Mutational analysis of a nanobody designed against a Bacteroidota sorting domain protein

The target is a secretion system C-terminal sorting domain-containing protein from Bacteroidota.

Target sequence: MVRISIFDLENDLLEQGLSSDHSDNSMLEIYPNPTSSSIRIKNLFSTFEQSAFILYDMTGRVVMKHQIPNGIFTFELDLGMLANGVYQLQIRTANTLQTRKIILEH

Starting nanobody, numbered sequentially along the chain: EVQLQESGGGLVQAGGSLRLSCAASGSDFDGNTMGWYRQAPGKQREVVAVIPDRILRAYVDSVKGRFTISRDNAKNTVYLQMNSLKPEDTAVYYCNVRDEDDPDNEEWGKGTLVTVSS

The two are predicted to dock like this:
């Protein structure tokens, strides 16, 4: 007898649960991007907890790295003193790591 | 030791604006992160805004779009521009400086009262 087990169906849902990680990524709003000066980062569902924010330039050099108090929903980065180019913003929590490309054109 | 002095609090009608200032003085100003916190009567002290450096600013959601934190390094002063004030913004506002690498190394101001009447 050939049956698709409930285990296999749950594994497929767990692989689509990588979409859940993607959903967590889509719950961050980052705008404007491209930006001419500043960006705003908002967590739509929850506050950032035990979070570090790390900004890298194109060469992989750390431009900024900070720990953030719990309870914050919205962050703003003022990039006005940085050179035009592509940056990578990394948001690290105890349980997650999210990376976003930021395009600065001023 | 860093000493912090807040100013700019007062009574204002809803929809009004205030600008808080916090001047840091002393020979040992070692905090990289400055911020504003507030405590309403009967409530716990809550973060309002922090400014760890010239790039990053962070705000609690209830003040988004209304409050702006800024910093003048030449004057060792942090500011909180508060626009479109609401009665629920009524609280004592405290300035804070904190060493990010040593969280036990922080200082608080004595607070400045903001009262927003309807």

All structures and effects on binding described here are computed, and none has been measured.

1. P52M is predicted to impair binding severely. In the template, the best design so far and at this point the starting sequence, P52 lies in the nanobody's CDR2 loop and rests against target H66. The methionine variant has no reliable bound pose. Proline restricts the backbone and presents a compact ring, so a flexible chain may supply neither the loop shape nor the surface that suits this site. The template is retained.

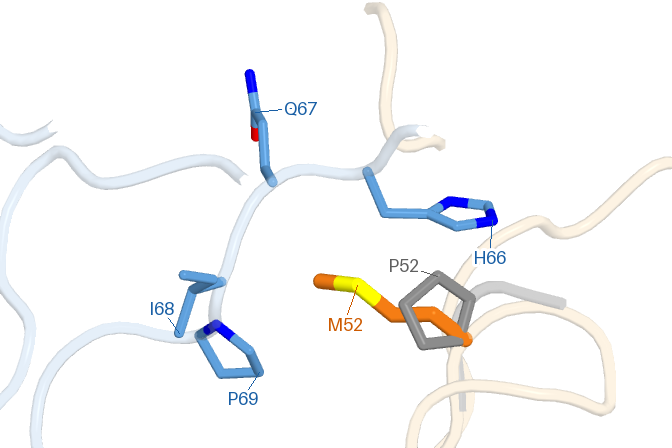
P52M beside target H66, Q67, I68 and P69, with the old side chain in gray, the new one in orange and target residues in blue. The close-ups each come from a single predicted structure, whose polar contacts are dashed; a bond that most other predictions lack is treated as absent in the text.

2. With L56H, computed binding goes down sharply. L56 of CDR2 sits among target M64, H66, I68, F75 and L77, a largely hydrophobic patch spanning two strands. The variant cannot be placed on the target with confidence. A polar imidazole is probably a poor substitute for leucine here, since burying it costs hydration without an obvious compensating partner. L56 stays.

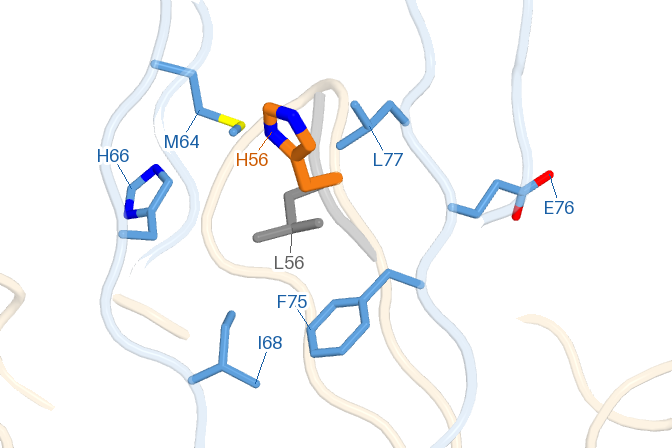
L56H, superimposed on the template pose, with target M64, H66, I68, F75, E76 and L77.

3. R54G is expected to reduce affinity. The CDR2 arginine lies against target M81 in the template, whereas the position of the glycine variant on the target is uncertain. Glycine removes that contact and adds backbone freedom, either of which could unsettle the loop. The mutation is not kept.

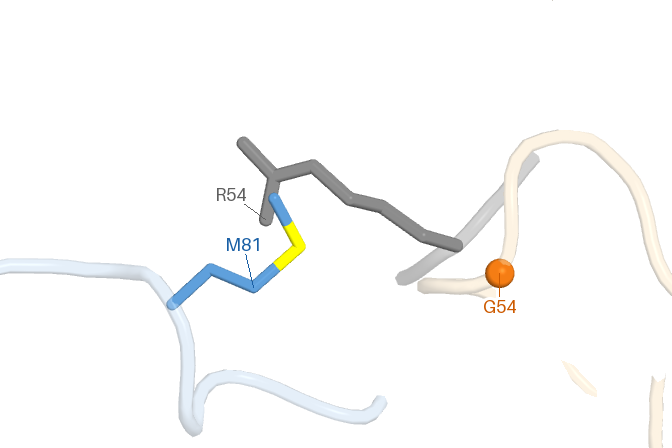
R54G near target M81.

4. The double mutant D53L/I55L is predicted to bind much more weakly. In the template's CDR2, D53 touches and hydrogen-bonds to target H66. I55 contacts target M64 and L77 and forms a main-chain hydrogen bond with target D78. Leucine cannot make the side-chain hydrogen bond at 53, and it moves the branch point of the side chain at 55. No dependable pose emerges, and the two effects cannot be separated. Both mutations are discarded.

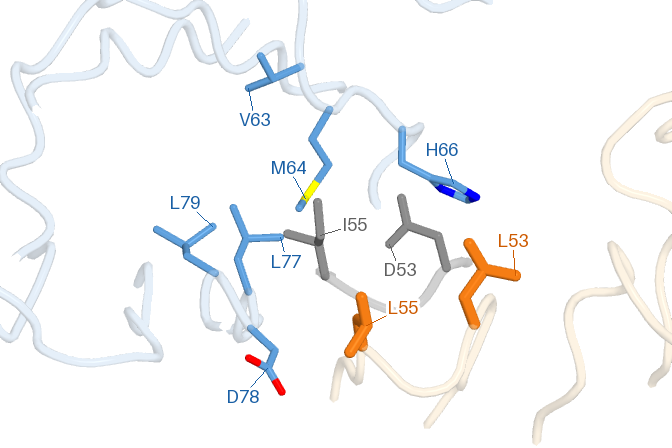
D53L/I55L with target V63, M64, H66, L77, D78 and L79.

5. For Y59K, the modelled interaction gets far weaker. Y59, at the end of CDR2, shares a main-chain hydrogen bond with target T74. Lysine could in principle form the same bond, so that contact does not explain why the variant lacks a credible pose. The aromatic ring may help hold this stretch of the nanobody in position. The template is unchanged.

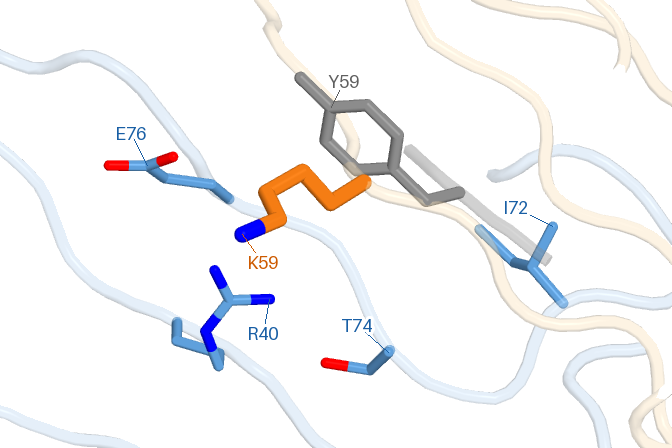
Y59K with target R40, I72, T74 and E76.

6. A58G is predicted to improve binding. A58 of CDR2 presses against target I72 and F75, while glycine only grazes these residues and target T74. New contacts appear elsewhere: nanobody T33 meets target P69, V47 meets target G71, and V50 meets target F75. Removing the methyl group plausibly lets the two surfaces settle closer together, which would outweigh the small local loss of packing. The A58G variant becomes the template.

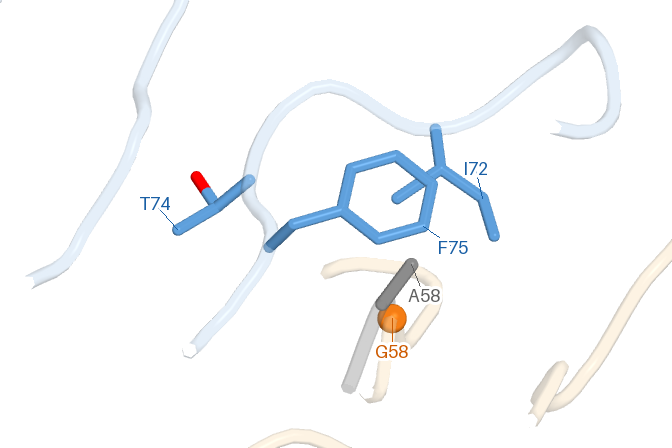
A58G facing target I72, T74 and F75.

7. T33Q/Y59K is expected to reduce affinity greatly. In the template, T33 of CDR1 contacts target P69, and Y59 only brushes target I72 and T74. The double mutant has no well-defined binding position. Y59K alone produced a similar predicted loss in variant 5 and may be sufficient here, leaving the effect of glutamine at 33 unknown. Neither mutation is carried forward.

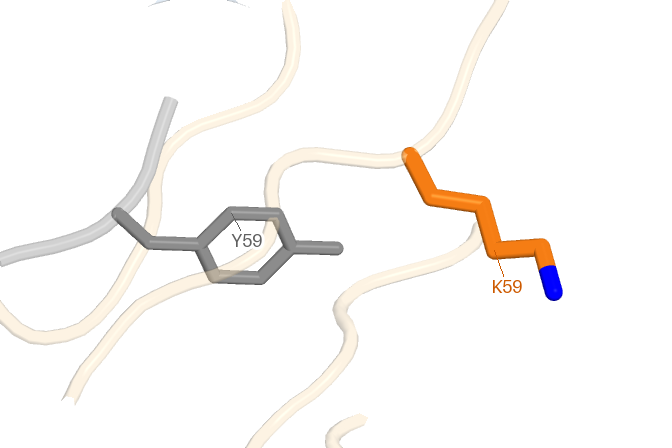
The Y59K site, superimposed on the template pose, with no target residue close enough to be drawn.

8. D53T leaves computed binding essentially unchanged. Threonine still lies against target H66 but lacks the hydrogen bond made by aspartate. Nanobody T33, V47 and L56 also lose their contacts with target P69, G71 and H66, respectively. The result suggests that neither the charge nor the hydrogen bond at 53 is essential when a small polar residue takes its place. The template keeps D53.

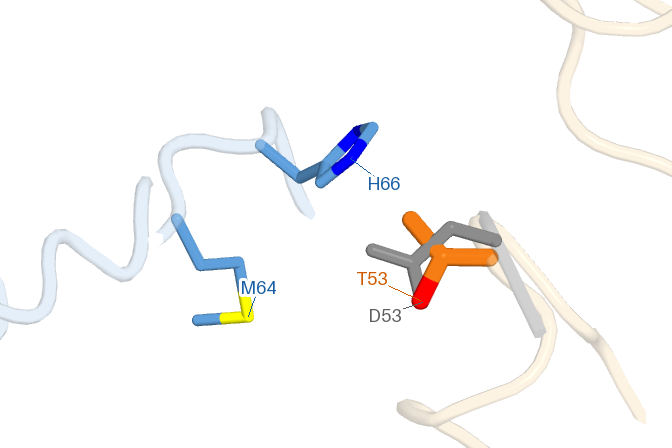
D53T beside target M64 and H66.

9. L56I is predicted to impair binding. In the current template, L56 contacts target F53, H66, F75 and L77. Isoleucine keeps three of these and exchanges H66 for target M64. Nanobody Y59 gains a main-chain hydrogen bond with target F73, but T33 loses target P69 and V50 loses target F75. The two side chains are similar in size and hydrophobicity, so the patch appears to select for shape as well, with branching near the backbone less suitable. Leucine is retained.

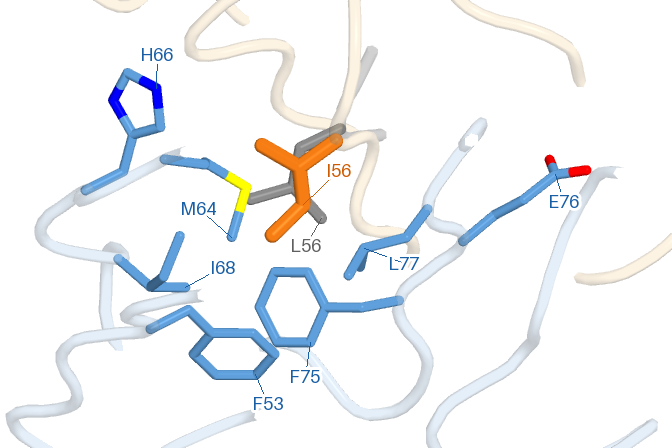
L56I among target F53, M64, H66, I68, F75, E76 and L77.

10. With T33V/R98I, predicted affinity stays about the same. T33 of CDR1 contacts target P69 in the template, and R98 of CDR3 only just reaches that residue. Neither of the hydrophobic replacements makes a persistent contact with the target. Both positions therefore seem peripheral, although opposing effects within the pair cannot be excluded. The template stands.

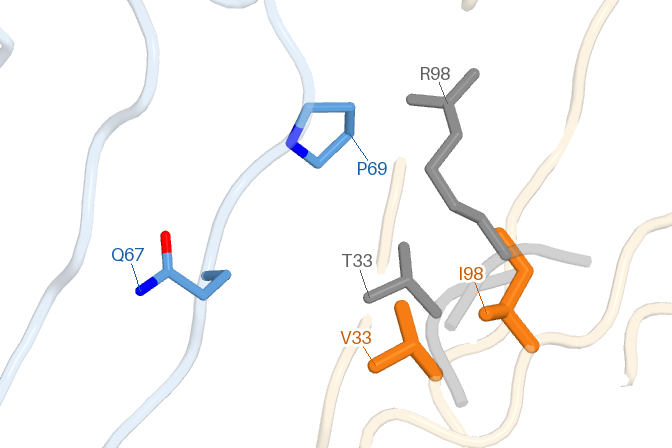
T33V/R98I near target Q67 and P69.

11. Computed binding goes down steeply with Y59Q. The template tyrosine makes only marginal contact with target I72 and T74, yet the glutamine variant yields no trustworthy pose. Because neutral glutamine fares like lysine, added positive charge is unlikely to be the whole explanation at this position. Loss of the ring is common to both and may disturb CDR2, though the direct contacts do not establish this. Y59 stays.

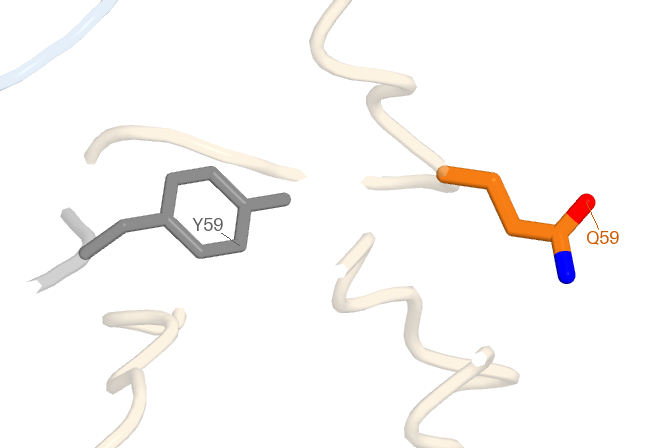
Y59Q, superimposed on the template pose, with no target residue within drawing range.

12. The E100R variant is predicted to bind more weakly. E100 of CDR3 lies against target H66 and Q67, forming hydrogen bonds with H66 and the backbone of Q67. Arginine makes no lasting target contact, and nanobody T33 loses its contact with target P69. A carboxylate accepts hydrogen bonds, whereas the longer, positively charged arginine side chain donates them, so this site probably favors a suitably placed acceptor. The mutation is dropped.

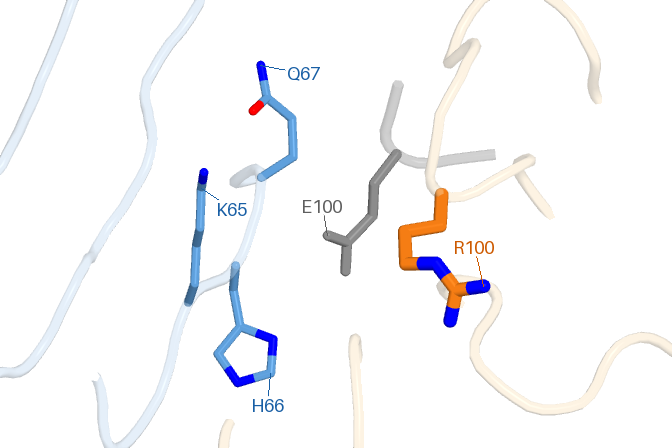
E100R beside target K65, H66 and Q67.

13. L56M/G58Y is predicted to impair binding heavily. The pair replaces the leucine seated on target F53, H66, F75 and L77, along with the glycine that skims target I72, T74 and F75. The resulting pose is unreliable. A tyrosine ring could crowd a site where even alanine is less favorable than glycine, and methionine may fit the hydrophobic patch less well, but neither mutation is tested alone. The template is kept.

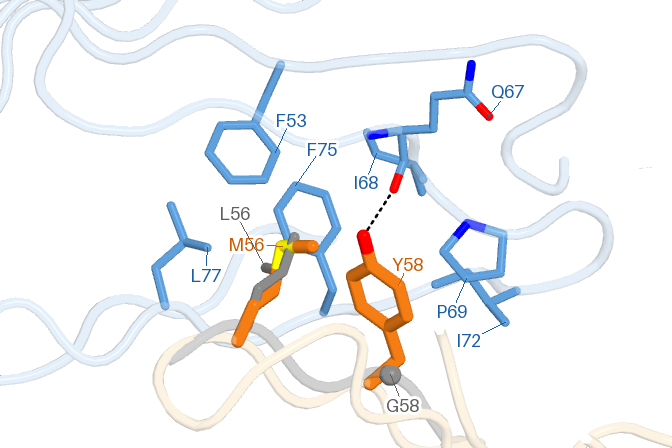
L56M/G58Y with target F53, Q67, I68, P69, I72, F75 and L77.

14. I55M is expected to enhance affinity. Like isoleucine, methionine at this CDR2 position contacts target M64 and L77 and keeps the main-chain hydrogen bond with target D78. It no longer packs against D78, and nanobody T33 loses target P69, so the contacts alone do not account for the gain. An unbranched, flexible side chain may adapt better to this hydrophobic surface. The template now carries I55M and A58G.

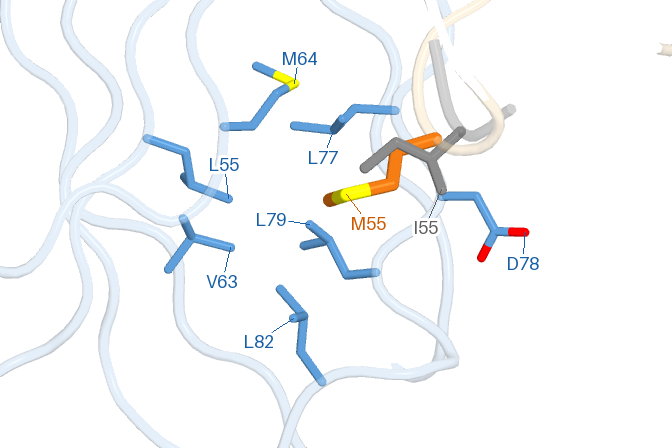
I55M with target L55, V63, M64, L77, D78, L79 and L82.

15. With P52F/D53S, the modelled interaction gets stronger. P52 touches only target H66, whereas phenylalanine reaches target H66, I68, P69 and F75. Serine gives up the hydrogen bond of D53 and only grazes H66. Elsewhere, nanobody M55 gains target L82, and Y59 gains a contact with target E76 and a main-chain hydrogen bond with target F73. Nanobody V50 loses target P69 and F75. A broad, rigid ring may fill this site in a way that methionine in variant 1 does not, with serine possibly leaving it room, but the benefit can be assigned only to the pair. Both mutations enter the template.

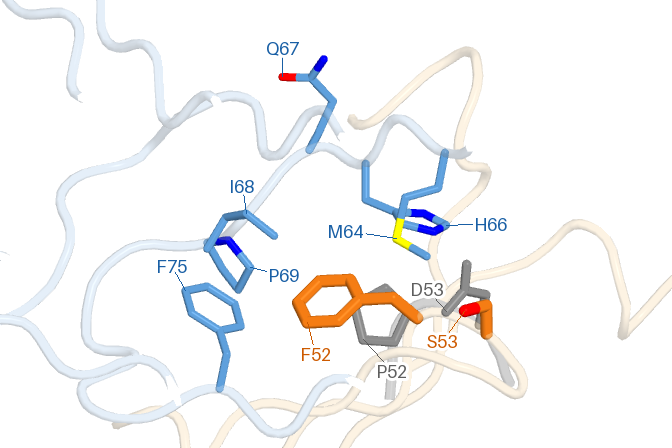
P52F/D53S with target M64, H66, Q67, I68, P69 and F75.

16. G58V/R98Q is expected to reduce affinity drastically. In the template, G58 lightly touches target I72, T74 and F75, and R98 is at the limit of contact with target P69. The variant finds no convincing position on the target. Since R98 is replaced without evident cost in variant 10, crowding by valine at 58 is the likelier cause, although it is not isolated here. Neither change is adopted.

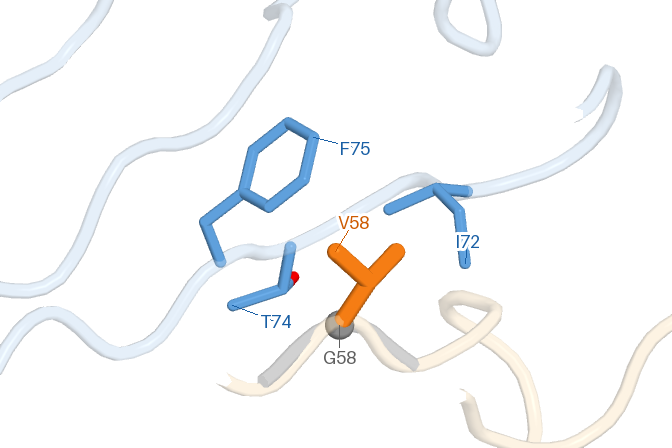
The G58V site, superimposed on the template pose, with target I72, T74 and F75.

17. R57G is predicted to bind far more weakly. R57 of CDR2 forms a main-chain hydrogen bond with target E76, between the bonds that nanobody M55 and Y59 make to the same target strand. The glycine variant's pose is uncertain. Glycine retains the necessary backbone groups but is much more flexible, which may destabilize this strand-like pairing. R57 is retained.

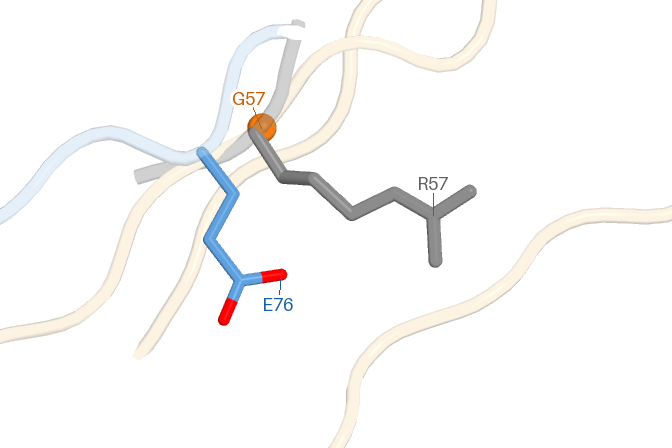
R57G, superimposed on the template pose, beside target E76.

18. For R57Y, computed binding goes down. Tyrosine preserves the main-chain hydrogen bond with target E76, so the contacts offer no direct explanation. It may support an extended backbone better than glycine does, consistent with the smaller predicted loss. Both replacements remove a positive charge near acidic target E76 and D78. R57 forms a salt bridge with D78 in the starting design, though not in this template, so a looser electrostatic contribution is plausible. The template is unchanged.

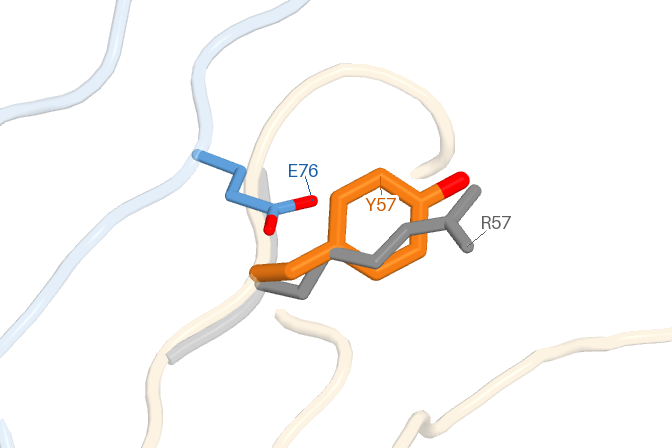
R57Y beside target E76.

19. With G58H/E100Y, the modelled interaction gets much weaker. Unlike glycine, H58 packs against target I72 and hydrogen-bonds to target T74, including its backbone. Y100 still touches target H66 but replaces the glutamate's hydrogen bonds to H66 and the Q67 backbone with a bond to the backbone of target K65. Nanobody V47 loses target G71 and I72, M55 loses target L82, and framework K64 comes near the like-charged target R40. Bulk at 58 may shift the nanobody despite the new bonds, and loss of the carboxylate may also contribute. Their shares are unresolved, and neither mutation is kept.

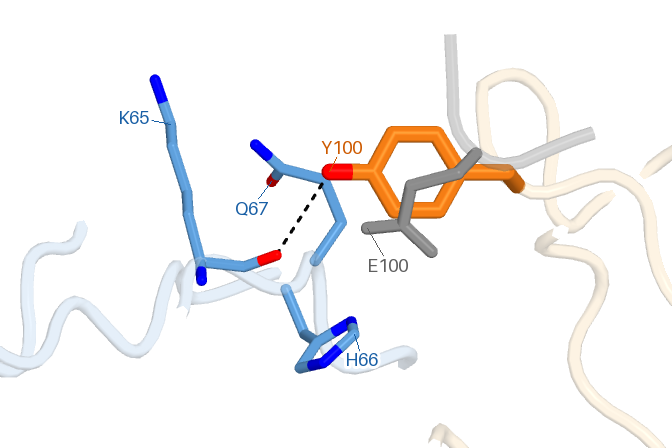
The E100Y site with target K65, H66 and Q67.

The best design overall is variant 15, which carries P52F/D53S/I55M/A58G. It has a confidently modelled interface and is predicted to bind much more tightly than the starting nanobody.

Final sequence: EVQLQESGGGLVQAGGSLRLSCAASGSDFDGNTMGWYRQAPGKQREVVAVIFSRMLRGYVDSVKGRFTISRDNAKNTVYLQMNSLKPEDTAVYYCNVRDEDDPDNEEWGKGTLVTVSS

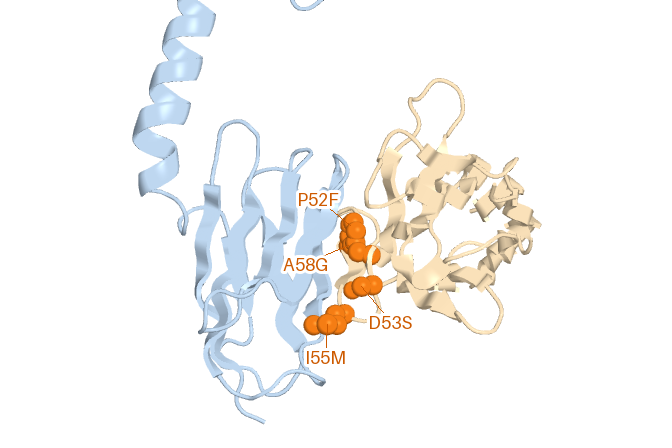
The final complex, with the target in pale blue, the nanobody in pale orange and side chains that differ from the start as orange spheres.

The predictions favor a binder whose CDR2 runs alongside the target strand from F73 to D78, with main-chain hydrogen bonds from nanobody positions 55, 57 and 59. The neighboring hydrophobic surface is best served by methionine at 55, against target M64 and L82, and leucine at 56, against target F53, M64, H66, F75 and L77. Phenylalanine at 52, paired with serine at 53, extends the coverage to target I68 and P69. Glycine is preferred at 58, arginine at 54 and 57, and tyrosine at 59. In CDR3, glutamate at 100 supplies hydrogen bonds to target H66 and the Q67 backbone. Framework V47 and D61, with V50 of CDR2, contact target G71 to F73 but are not varied, while positions 33 and 98 appear more tolerant.

The same predictions argue against a side chain at 58, histidine or isoleucine at 56, methionine at 52, glycine at 54 or 57, lysine or glutamine at 59, and charge reversal at 100. Additional local contacts are not favored when they come at the expense of the close fit along CDR2.